# Changing a nanobody against a four helix bundle protein

The target is a four helix bundle protein from Flavobacteriaceae.

Target sequence: MRDFRKLDIWKNGIELVKQIYQLSNKLPSEEKFGLRSQITRAAVSVPSNIAEGCSRNSEVEFKRFLEIAIGSLFEVETQLIIVQELKFIEE

Starting nanobody, numbered sequentially along the chain: QLQLVESGGGLVQAGGSMRLSCAASRNIQFDFMGWHRQAPGKQRELVAEIIFDSTDYADSVKGRFTISRDNTKNTVYLQMNSLKVEDTAVYYCAALELGSLRTYWGQGTQVTVSS

Predicted starting complex, target first:
Amino acid sequence: MRDFRKLDIWKNGIELVKQIYQLSNKLPSEEKFGLRSQITRAAVSVPSNIAEGCSRNSEVEFKRFLEIAIGSLFEVETQLIIVQELKFIEE
Amino acid sequence: QLQLVESGGGLVQAGGSMRLSCAASRNIQFDFMGWHRQAPGKQRELVAEIIFDSTDYADSVKGRFTISRDNTKNTVYLQMNSLKVEDTAVYYCAALELGSLRTYWGQGTQVTVSS
């Protein structure tokens, strides 16, 4: 088993979650159950899956959870692009 | 690999203003950019952060500092007004690169506020 608290990717995943929540609070109220809910769930999944992978004794299972975390990260990236393209956060 | 280079630091009298720049080696449109600072004998602390047009600030600088960016120049700015002696620190530019989930740091620029 690995100590996930020592992994930079996990620490940076926690920072990503913080920043996504700060951004999501600025989304239009109409998106409370739409994009806001989707992006926060995807962001939380990133460090959560890294941590779960660290609990596994099998290298195959560890890699599987890292692949799930990467998938969630690409979901967050796509949703951020959507936020920008639809101009949901304007100054 | 993303490189960040800070500039604009120096000596300024209390009450004065200063603008820091952080030049990135590539487009930073989708990166979480920020400024941190480290005063002598203290831990590095977040000062300001920006993604798209969304900004956030440490309480100690709200109303005095403004973070902004120019994506056409791949540059992030920190406008510092009403400077205080306690703002004296090395200021670092940071980027959280979304695709790799890596954090990159510049080498820092010294800001010294004299009374």
């Amino acid at each position: 088993m690995r100590d996930f608290r020592k992994l930079d990717i996990w620490k940076n995943g926690i920072e990503l979650v913080k920043q996504i929540y700060q951004l999501s609070n600025k989304l239009p109220s109409e998106e409370k159950f739409g994009l806001r809910s989707q992006i926060t769930r995807a962001a939380v999944s990133v460090p959560s899956n890294i941590a779960e992978g660290c609990s596994r004794n099998s290298e195959v299972e560890f890699k599987r959870f890292l692949e799930i975390a990467i998938g969630s990260l690409f979901e967050v990236e796509t949703q951020l692009i959507i936020v920008q393209e639809l101009k949901f956060i304007e100054e | 690999q993303l490189q960040l280079v800070e500039s604009g630091g120096g000596l300024v009298q209390a009450g004065g203003s200063m603008r820091l720049s952080c030049a990135a080696s590539r487009n930073i449109q989708f990166d979480f950019m920020g400024w941190h600072r480290q005063a002598p004998g203290k831990q590095r602390e977040l000062v300001a952060e920006i993604i798209f047009d969304s900004t956030d600030y440490a309480d100690s600088v709200k109303g005095r500092f403004t973070i902004s960016r120019d994506n056409t120049k791949n540059t992030v700015y920190l406008q510092m007004n009403s400077l205080k002696v306690e703002d004296t620190a090395v200021y670092y530019c940071a980027a959280l690169e979304l695709g790799s989930l890596r954090t990159y740091w510049g080498q820092g620029t010294q800001v010294t506020v004299s009374s």

All structures and binding effects here come from computation, not experiment.

## 1. F32Y/T103L

With the starting nanobody as our template, what does F32Y/T103L do? The pair is predicted to impair binding. In the template, Phe32 of CDR1 sits against the target's Leu16, Gln19, Ile20 and Leu80, while Thr103 of CDR3 hydrogen-bonds to target Asn12. One change brings a hydroxyl to a mostly hydrophobic patch, and the other removes a hydroxyl beside a polar partner. Either could be costly, and this design has no reliable bound structure to inspect.

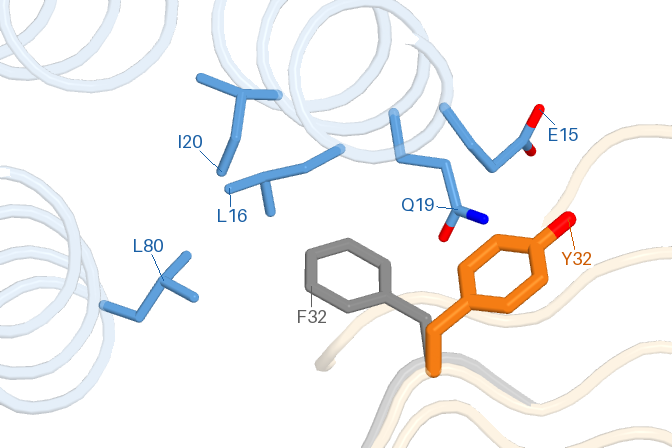
F32Y laid onto the template's pose, with the old side chain gray, the new one orange and target residues, including Leu16, Ile20 and Leu80, blue. Here and below, any dashes link polar atoms that lie close in one sampled model; the description keeps to bonds found in a majority of the models.

## 2. D53N/L98W

How about D53N in CDR2 with L98W in CDR3? Together they are predicted to impair binding. Binder Asp53 lies against target Glu91, and binder Leu98 fits among the target's Leu16, Leu73, Val76 and Glu77. Tryptophan may be too bulky for that space between helices, but the new pose is uncertain and the changes are not separated.

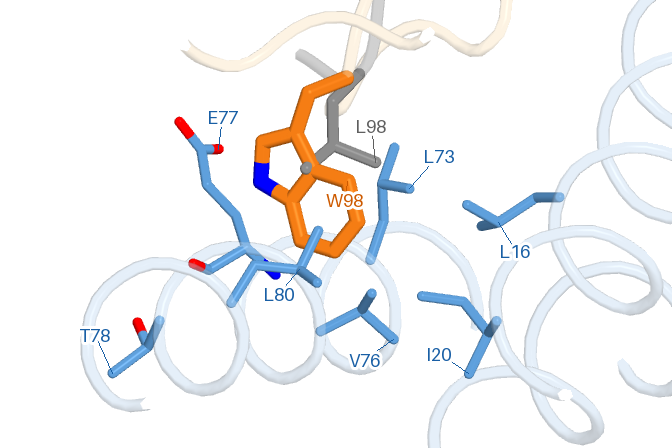
L98W laid onto the template's pose near target Leu16, Leu73, Val76 and Glu77.

## 3. F32Y

What happens with F32Y alone? It is predicted to impair binding, even with the binder's Thr103 intact. No dependable pose emerges, but the only addition is a hydroxyl. Burying it near target Leu16, Ile20 and Leu80 would plausibly strip away its water without offering a good hydrogen bond in return.

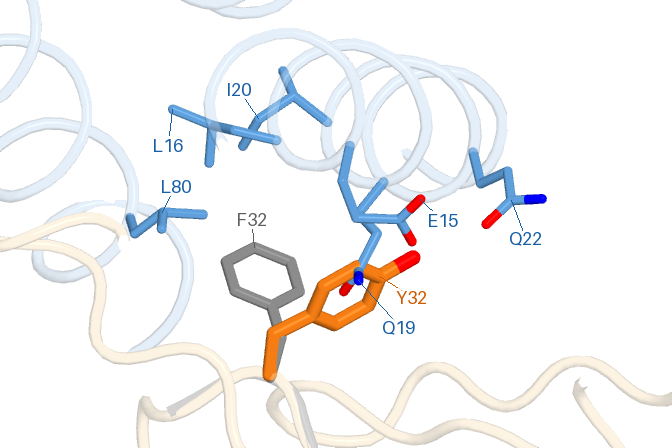
F32Y overlaid on the template's pose beside target Leu16, Gln19, Ile20 and Leu80.

## 4. F30Q

Staying in CDR1, what would you expect from F30Q? The prediction is impaired binding. Binder Phe30 rests on target Ile81 and Gln84. Where glutamine would settle is unclear, but a flexible, polar amide probably covers an isoleucine less well than a flat hydrophobic ring does.

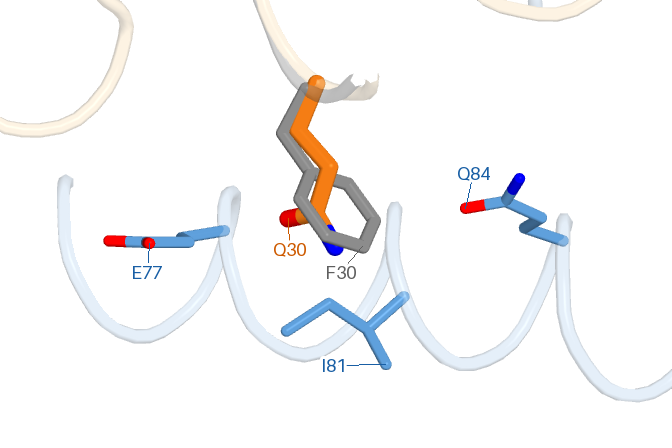
F30Q laid onto the template's pose near target Glu77, Ile81 and Gln84.

## 5. L96H

How does CDR3 respond to L96H? This change is predicted to impair binding. Binder Leu96 touches both polar Asn12 and nonpolar Leu16 on a target helix. Histidine could in principle pair with the asparagine, yet the design cannot be placed with confidence. A rigid ring may fit here less well than a branched aliphatic chain.

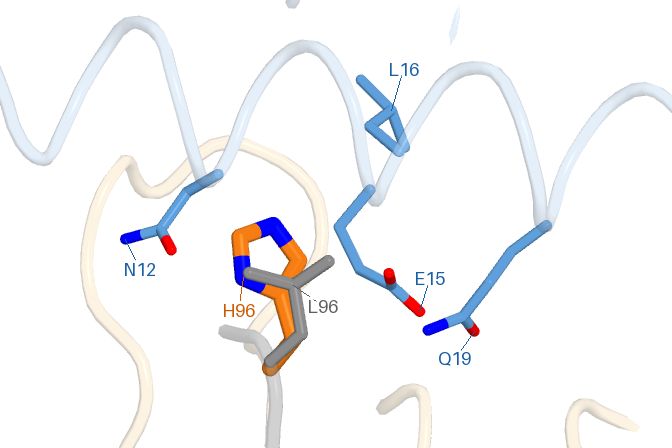
L96H overlaid on the template's pose beside target Asn12, Glu15, Leu16 and Gln19.

## 6. F52Q

And if F52Q trades a ring for an amide in CDR2? Binding is predicted to suffer. The template's Phe52 leans on target Leu80 and Gln84. The new contacts are unresolved, but losing hydrophobic cover over that leucine is a reasonable explanation.

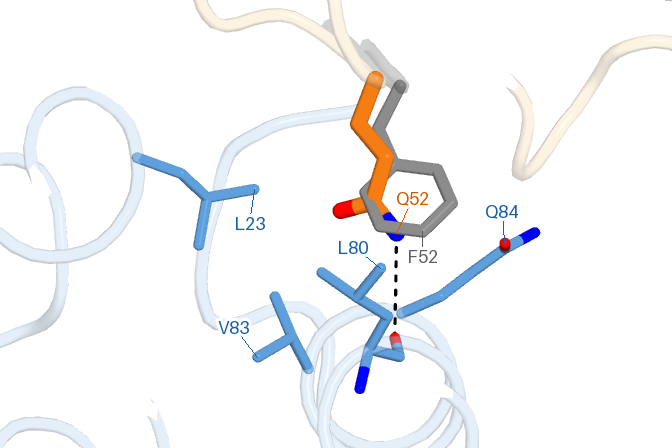
F52Q with target Leu23, Leu80, Val83 and Gln84.

## 7. L101I

What does swapping isomers, with L101I in CDR3, do? It is predicted to impair binding. Binder Leu101 nestles against target Asn12, Gly13, Leu16 and Leu73, and its backbone hydrogen-bonds to that asparagine. A glycine leaves a hollow on a helix surface, which leucine's forked tip may fill. Isoleucine branches closer to the backbone and may fit poorly, though no trustworthy pose confirms this.

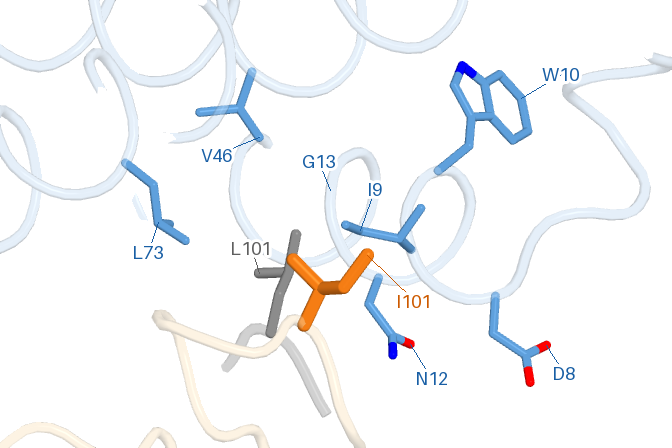
L101I laid onto the template's pose near target Asn12, Gly13 and Leu73.

## 8. D56E

What follows when D56E lengthens an acidic side chain in CDR2? The change is predicted to improve binding. Binder Asp56 only grazes target Gln22 and Lys26, whereas Glu56 lies along the glutamine and forms a salt bridge with the lysine. The charge is the same, so the benefit probably comes from the reach of the extra methylene. Binder Glu49 also gains contact with target Gln19. This design becomes the template.

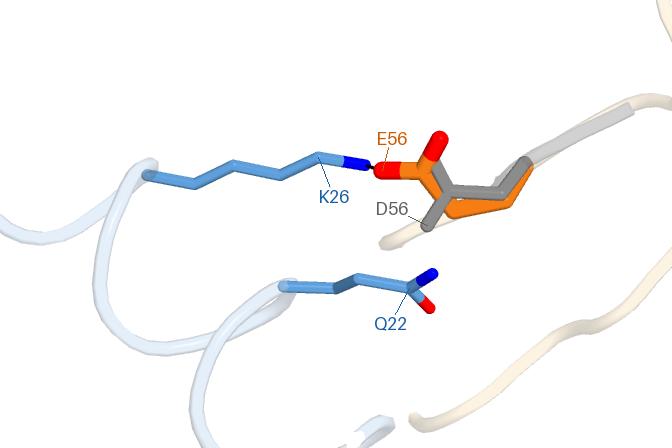
D56E with target Gln22 and Lys26.

## 9. I51F/E56I

How does a more hydrophobic CDR2, with I51F/E56I, fare? The pair is predicted to impair binding severely. Isoleucine at binder position 56 cannot keep the salt bridge to target Lys26. Binder Ile51 hardly reaches target Leu23, but that need not mean there is room for a ring. With both changes made together and no reliable pose, we cannot divide the blame.

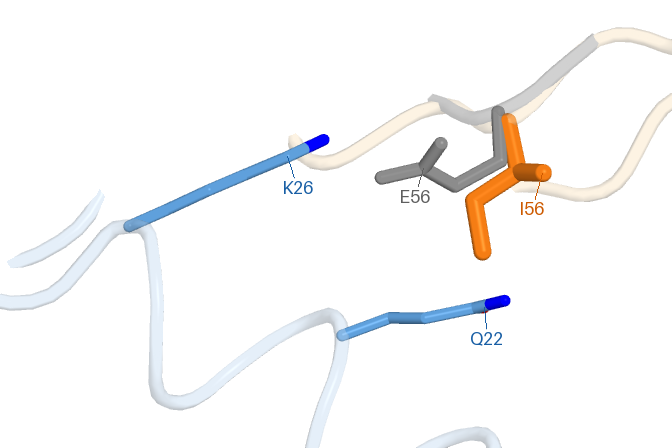
E56I overlaid on the template's pose beside target Gln22 and Lys26.

## 10. L96F

Back in CDR3, what about L96F? It is predicted to impair binding greatly, and leaves the bound arrangement uncertain. Phenylalanine keeps the hydrophobic character that binder Leu96 presents to target Asn12 and Leu16. Since polar and nonpolar rings both do worse here, size or shape seems to be the constraint.

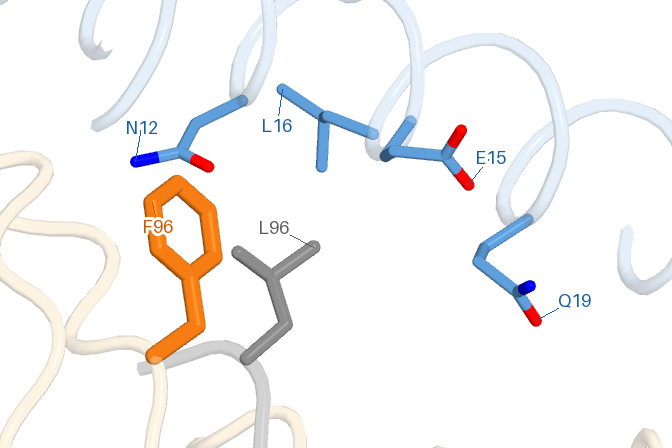
L96F with target Asn12, Glu15, Leu16 and Gln19.

## 11. F52W/E56W

What if F52W/E56W puts two tryptophans into CDR2? Strongly impaired binding is predicted. In the template, Phe52 covers target Leu80, Val83 and Gln84, while binder Glu56 pairs with target Lys26. The first tryptophan may crowd the helix, and the second gives up the charge needed for the salt bridge. No convincing pose emerges, and either change could dominate.

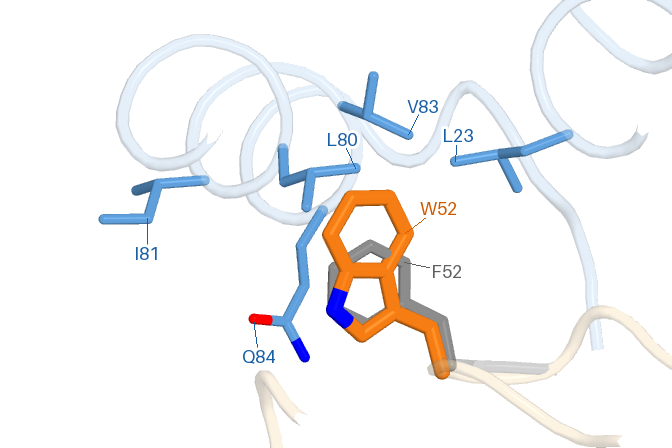
F52W laid onto the template's pose near target Leu80, Val83 and Gln84.

## 12. F52L/L98I

Where does F52L in CDR2, with L98I in CDR3, take us? This pair is predicted to improve binding greatly. Binder Leu52 keeps the ring's partners, target Leu80, Val83 and Gln84. Binder Ile98 holds on to target Leu16, Val76 and Glu77 but lets go of Leu73.

The new contacts appear elsewhere: binder Phe30 reaches target Leu80, and binder Ile51 settles on target Leu23. Perhaps the compact side chains let the loops seat more closely, although neither change can take the credit alone. Both enter the template.

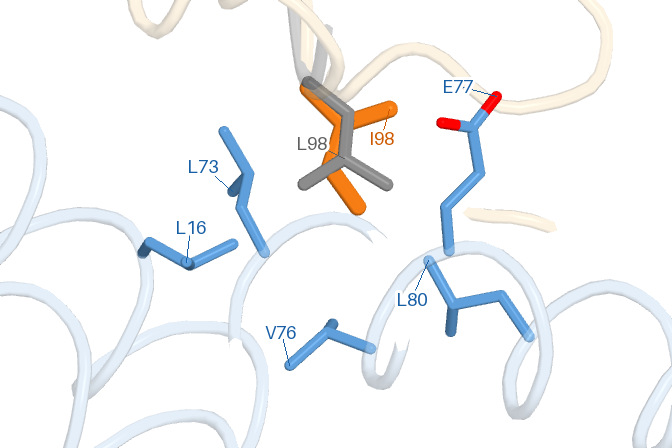
L98I with target Leu16, Leu73, Val76 and Glu77.

## 13. E49Y

What comes of removing a CDR2 charge with E49Y? It is predicted to impair binding sharply. Binder Glu49 touches target Gln19 and sits near the like charge of target Glu15. Tyrosine removes that apparent repulsion, keeps the Gln19 contact and hydrogen-bonds to target Gln22, so the local contacts do not explain the result. Farther away, binder Leu96 loses target Glu15 and binder Ile98 loses target Val76, suggesting that the ring disturbs how CDR3 sits.

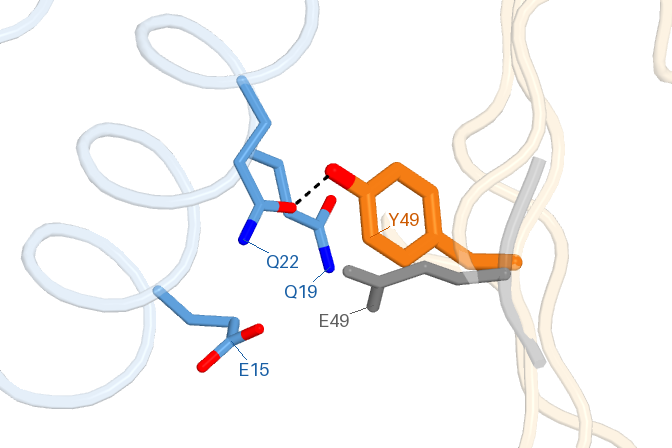
E49Y with target Glu15, Gln19 and Gln22.

## 14. D53N

And D53N on its own? This change is predicted to improve binding. The template's Asp53 merely brushes Ile89 and Glu91 in the target's terminal loop. Asn53 lies against target Ile89, Glu90 and Glu91 and hydrogen-bonds to the Ile89 backbone, while binder Ser54 gains contact with target Leu23.

A neutral amide that can donate a hydrogen bond probably suits this acidic stretch better than a carboxylate. That casts suspicion on L98W in design 2, although the template differs. D53N is carried forward.

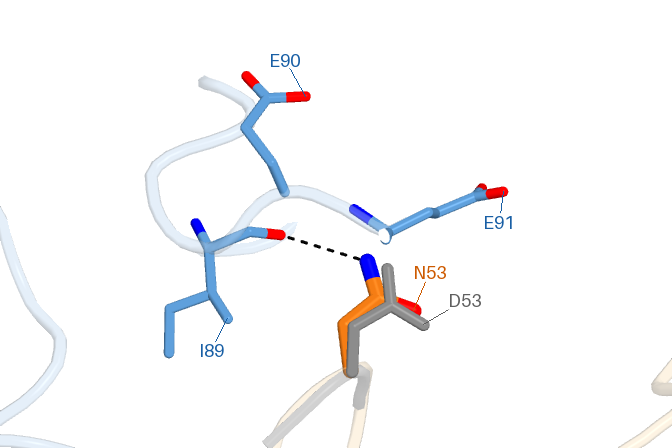
D53N with target Ile89, Glu90 and Glu91.

## 15. F32Q

Returning to CDR1, how does F32Q do? It is predicted to impair binding badly. Binder Gln32 keeps only target Gln19, abandoning Leu16, Ile20 and Leu80. The binder's Ile51 and Leu52 pick up target Leu80 and Leu23 respectively, but its Asn53 loses the hydrogen bond to target Ile89, and its Ile98 leaves target Val76. Taken with F32Y, this suggests that a fully nonpolar ring here anchors the wider interface.

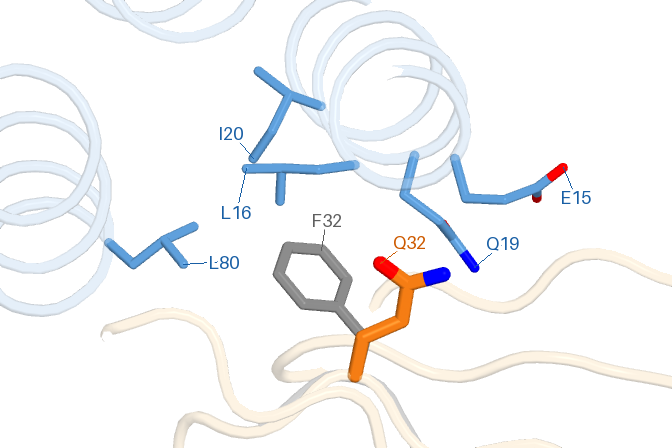
F32Q with target Leu16, Gln19, Ile20 and Leu80.

## 16. S54F

What happens when S54F enlarges a small CDR2 residue? The prediction is a large impairment of binding. Binder Ser54 touches target Leu23 and Lys26 and hydrogen-bonds to the lysine. Phenylalanine touches both and extends to target Val83 and Ile89, but loses that bond. Binder Asn53 also loses its hydrogen bond, while binder Phe30 and Glu49 part from target Leu80 and Gln19 respectively. The added hydrophobic surface apparently cannot repay these losses.

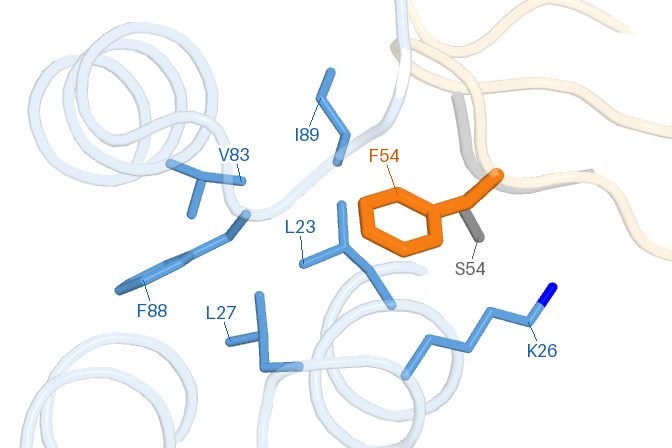
S54F with target Leu23, Lys26, Val83 and Ile89.

## 17. N53E/R102G

What about N53E in CDR2 with R102G in CDR3? Together they are predicted to impair binding. Binder Glu53 gives up the hydrogen bond to target Ile89 and puts a negative charge beside target Glu91. Binder Arg102 only skims target Asn12, and glycine makes no lasting contact. Repulsion is a plausible cause, but a more flexible CDR3 could contribute too.

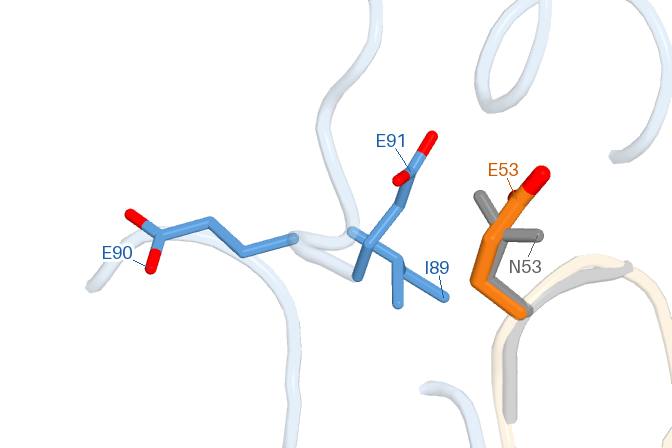
N53E with target Ile89, Glu90 and Glu91.

## What does this target want from a binder?

The best of the series is design 14, which carries F52L/D53N/D56E/L98I. It is predicted to bind far better than the starting nanobody, through a confidently modelled interface.

Its sequence: QLQLVESGGGLVQAGGSMRLSCAASRNIQFDFMGWHRQAPGKQRELVAEIILNSTEYADSVKGRFTISRDNTKNTVYLQMNSLKVEDTAVYYCAALEIGSLRTYWGQGTQVTVSS

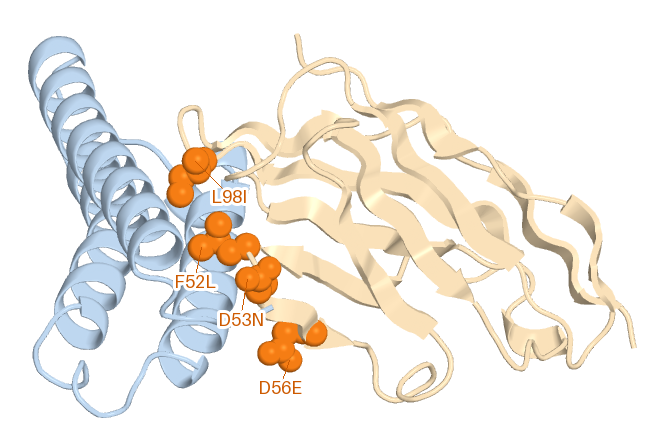
The whole final complex, with the target pale blue, the binder pale orange and the side chains that differ from the start as orange spheres.

The predictions favor well-fitted hydrophobic side chains over the target's helices. On the binder, that means phenylalanine at 32 for the patch around target Leu16, Ile20 and Leu80, phenylalanine at 30 over target Ile81, and leucines at 96 and 101 beside target Asn12 and Leu16. Binder Leu52 and Ile98 are favored as a pair.

Around this core, they favor precisely placed polar groups: binder Glu56 and Ser54 for target Lys26, and neutral binder Asn53 for the backbone of target Ile89. Binder Glu49 is preferred to tyrosine despite its acidic neighbor, and binder Thr103 retains its hydrogen bond to target Asn12.

The same predictions argue against polar replacements at binder positions 30, 32 and 52, rings at 49, 54 and 96, isoleucine at 101 and a negative charge at 53. A larger side chain can gain contacts locally while others are lost across the interface, so judge each change by the whole predicted fit.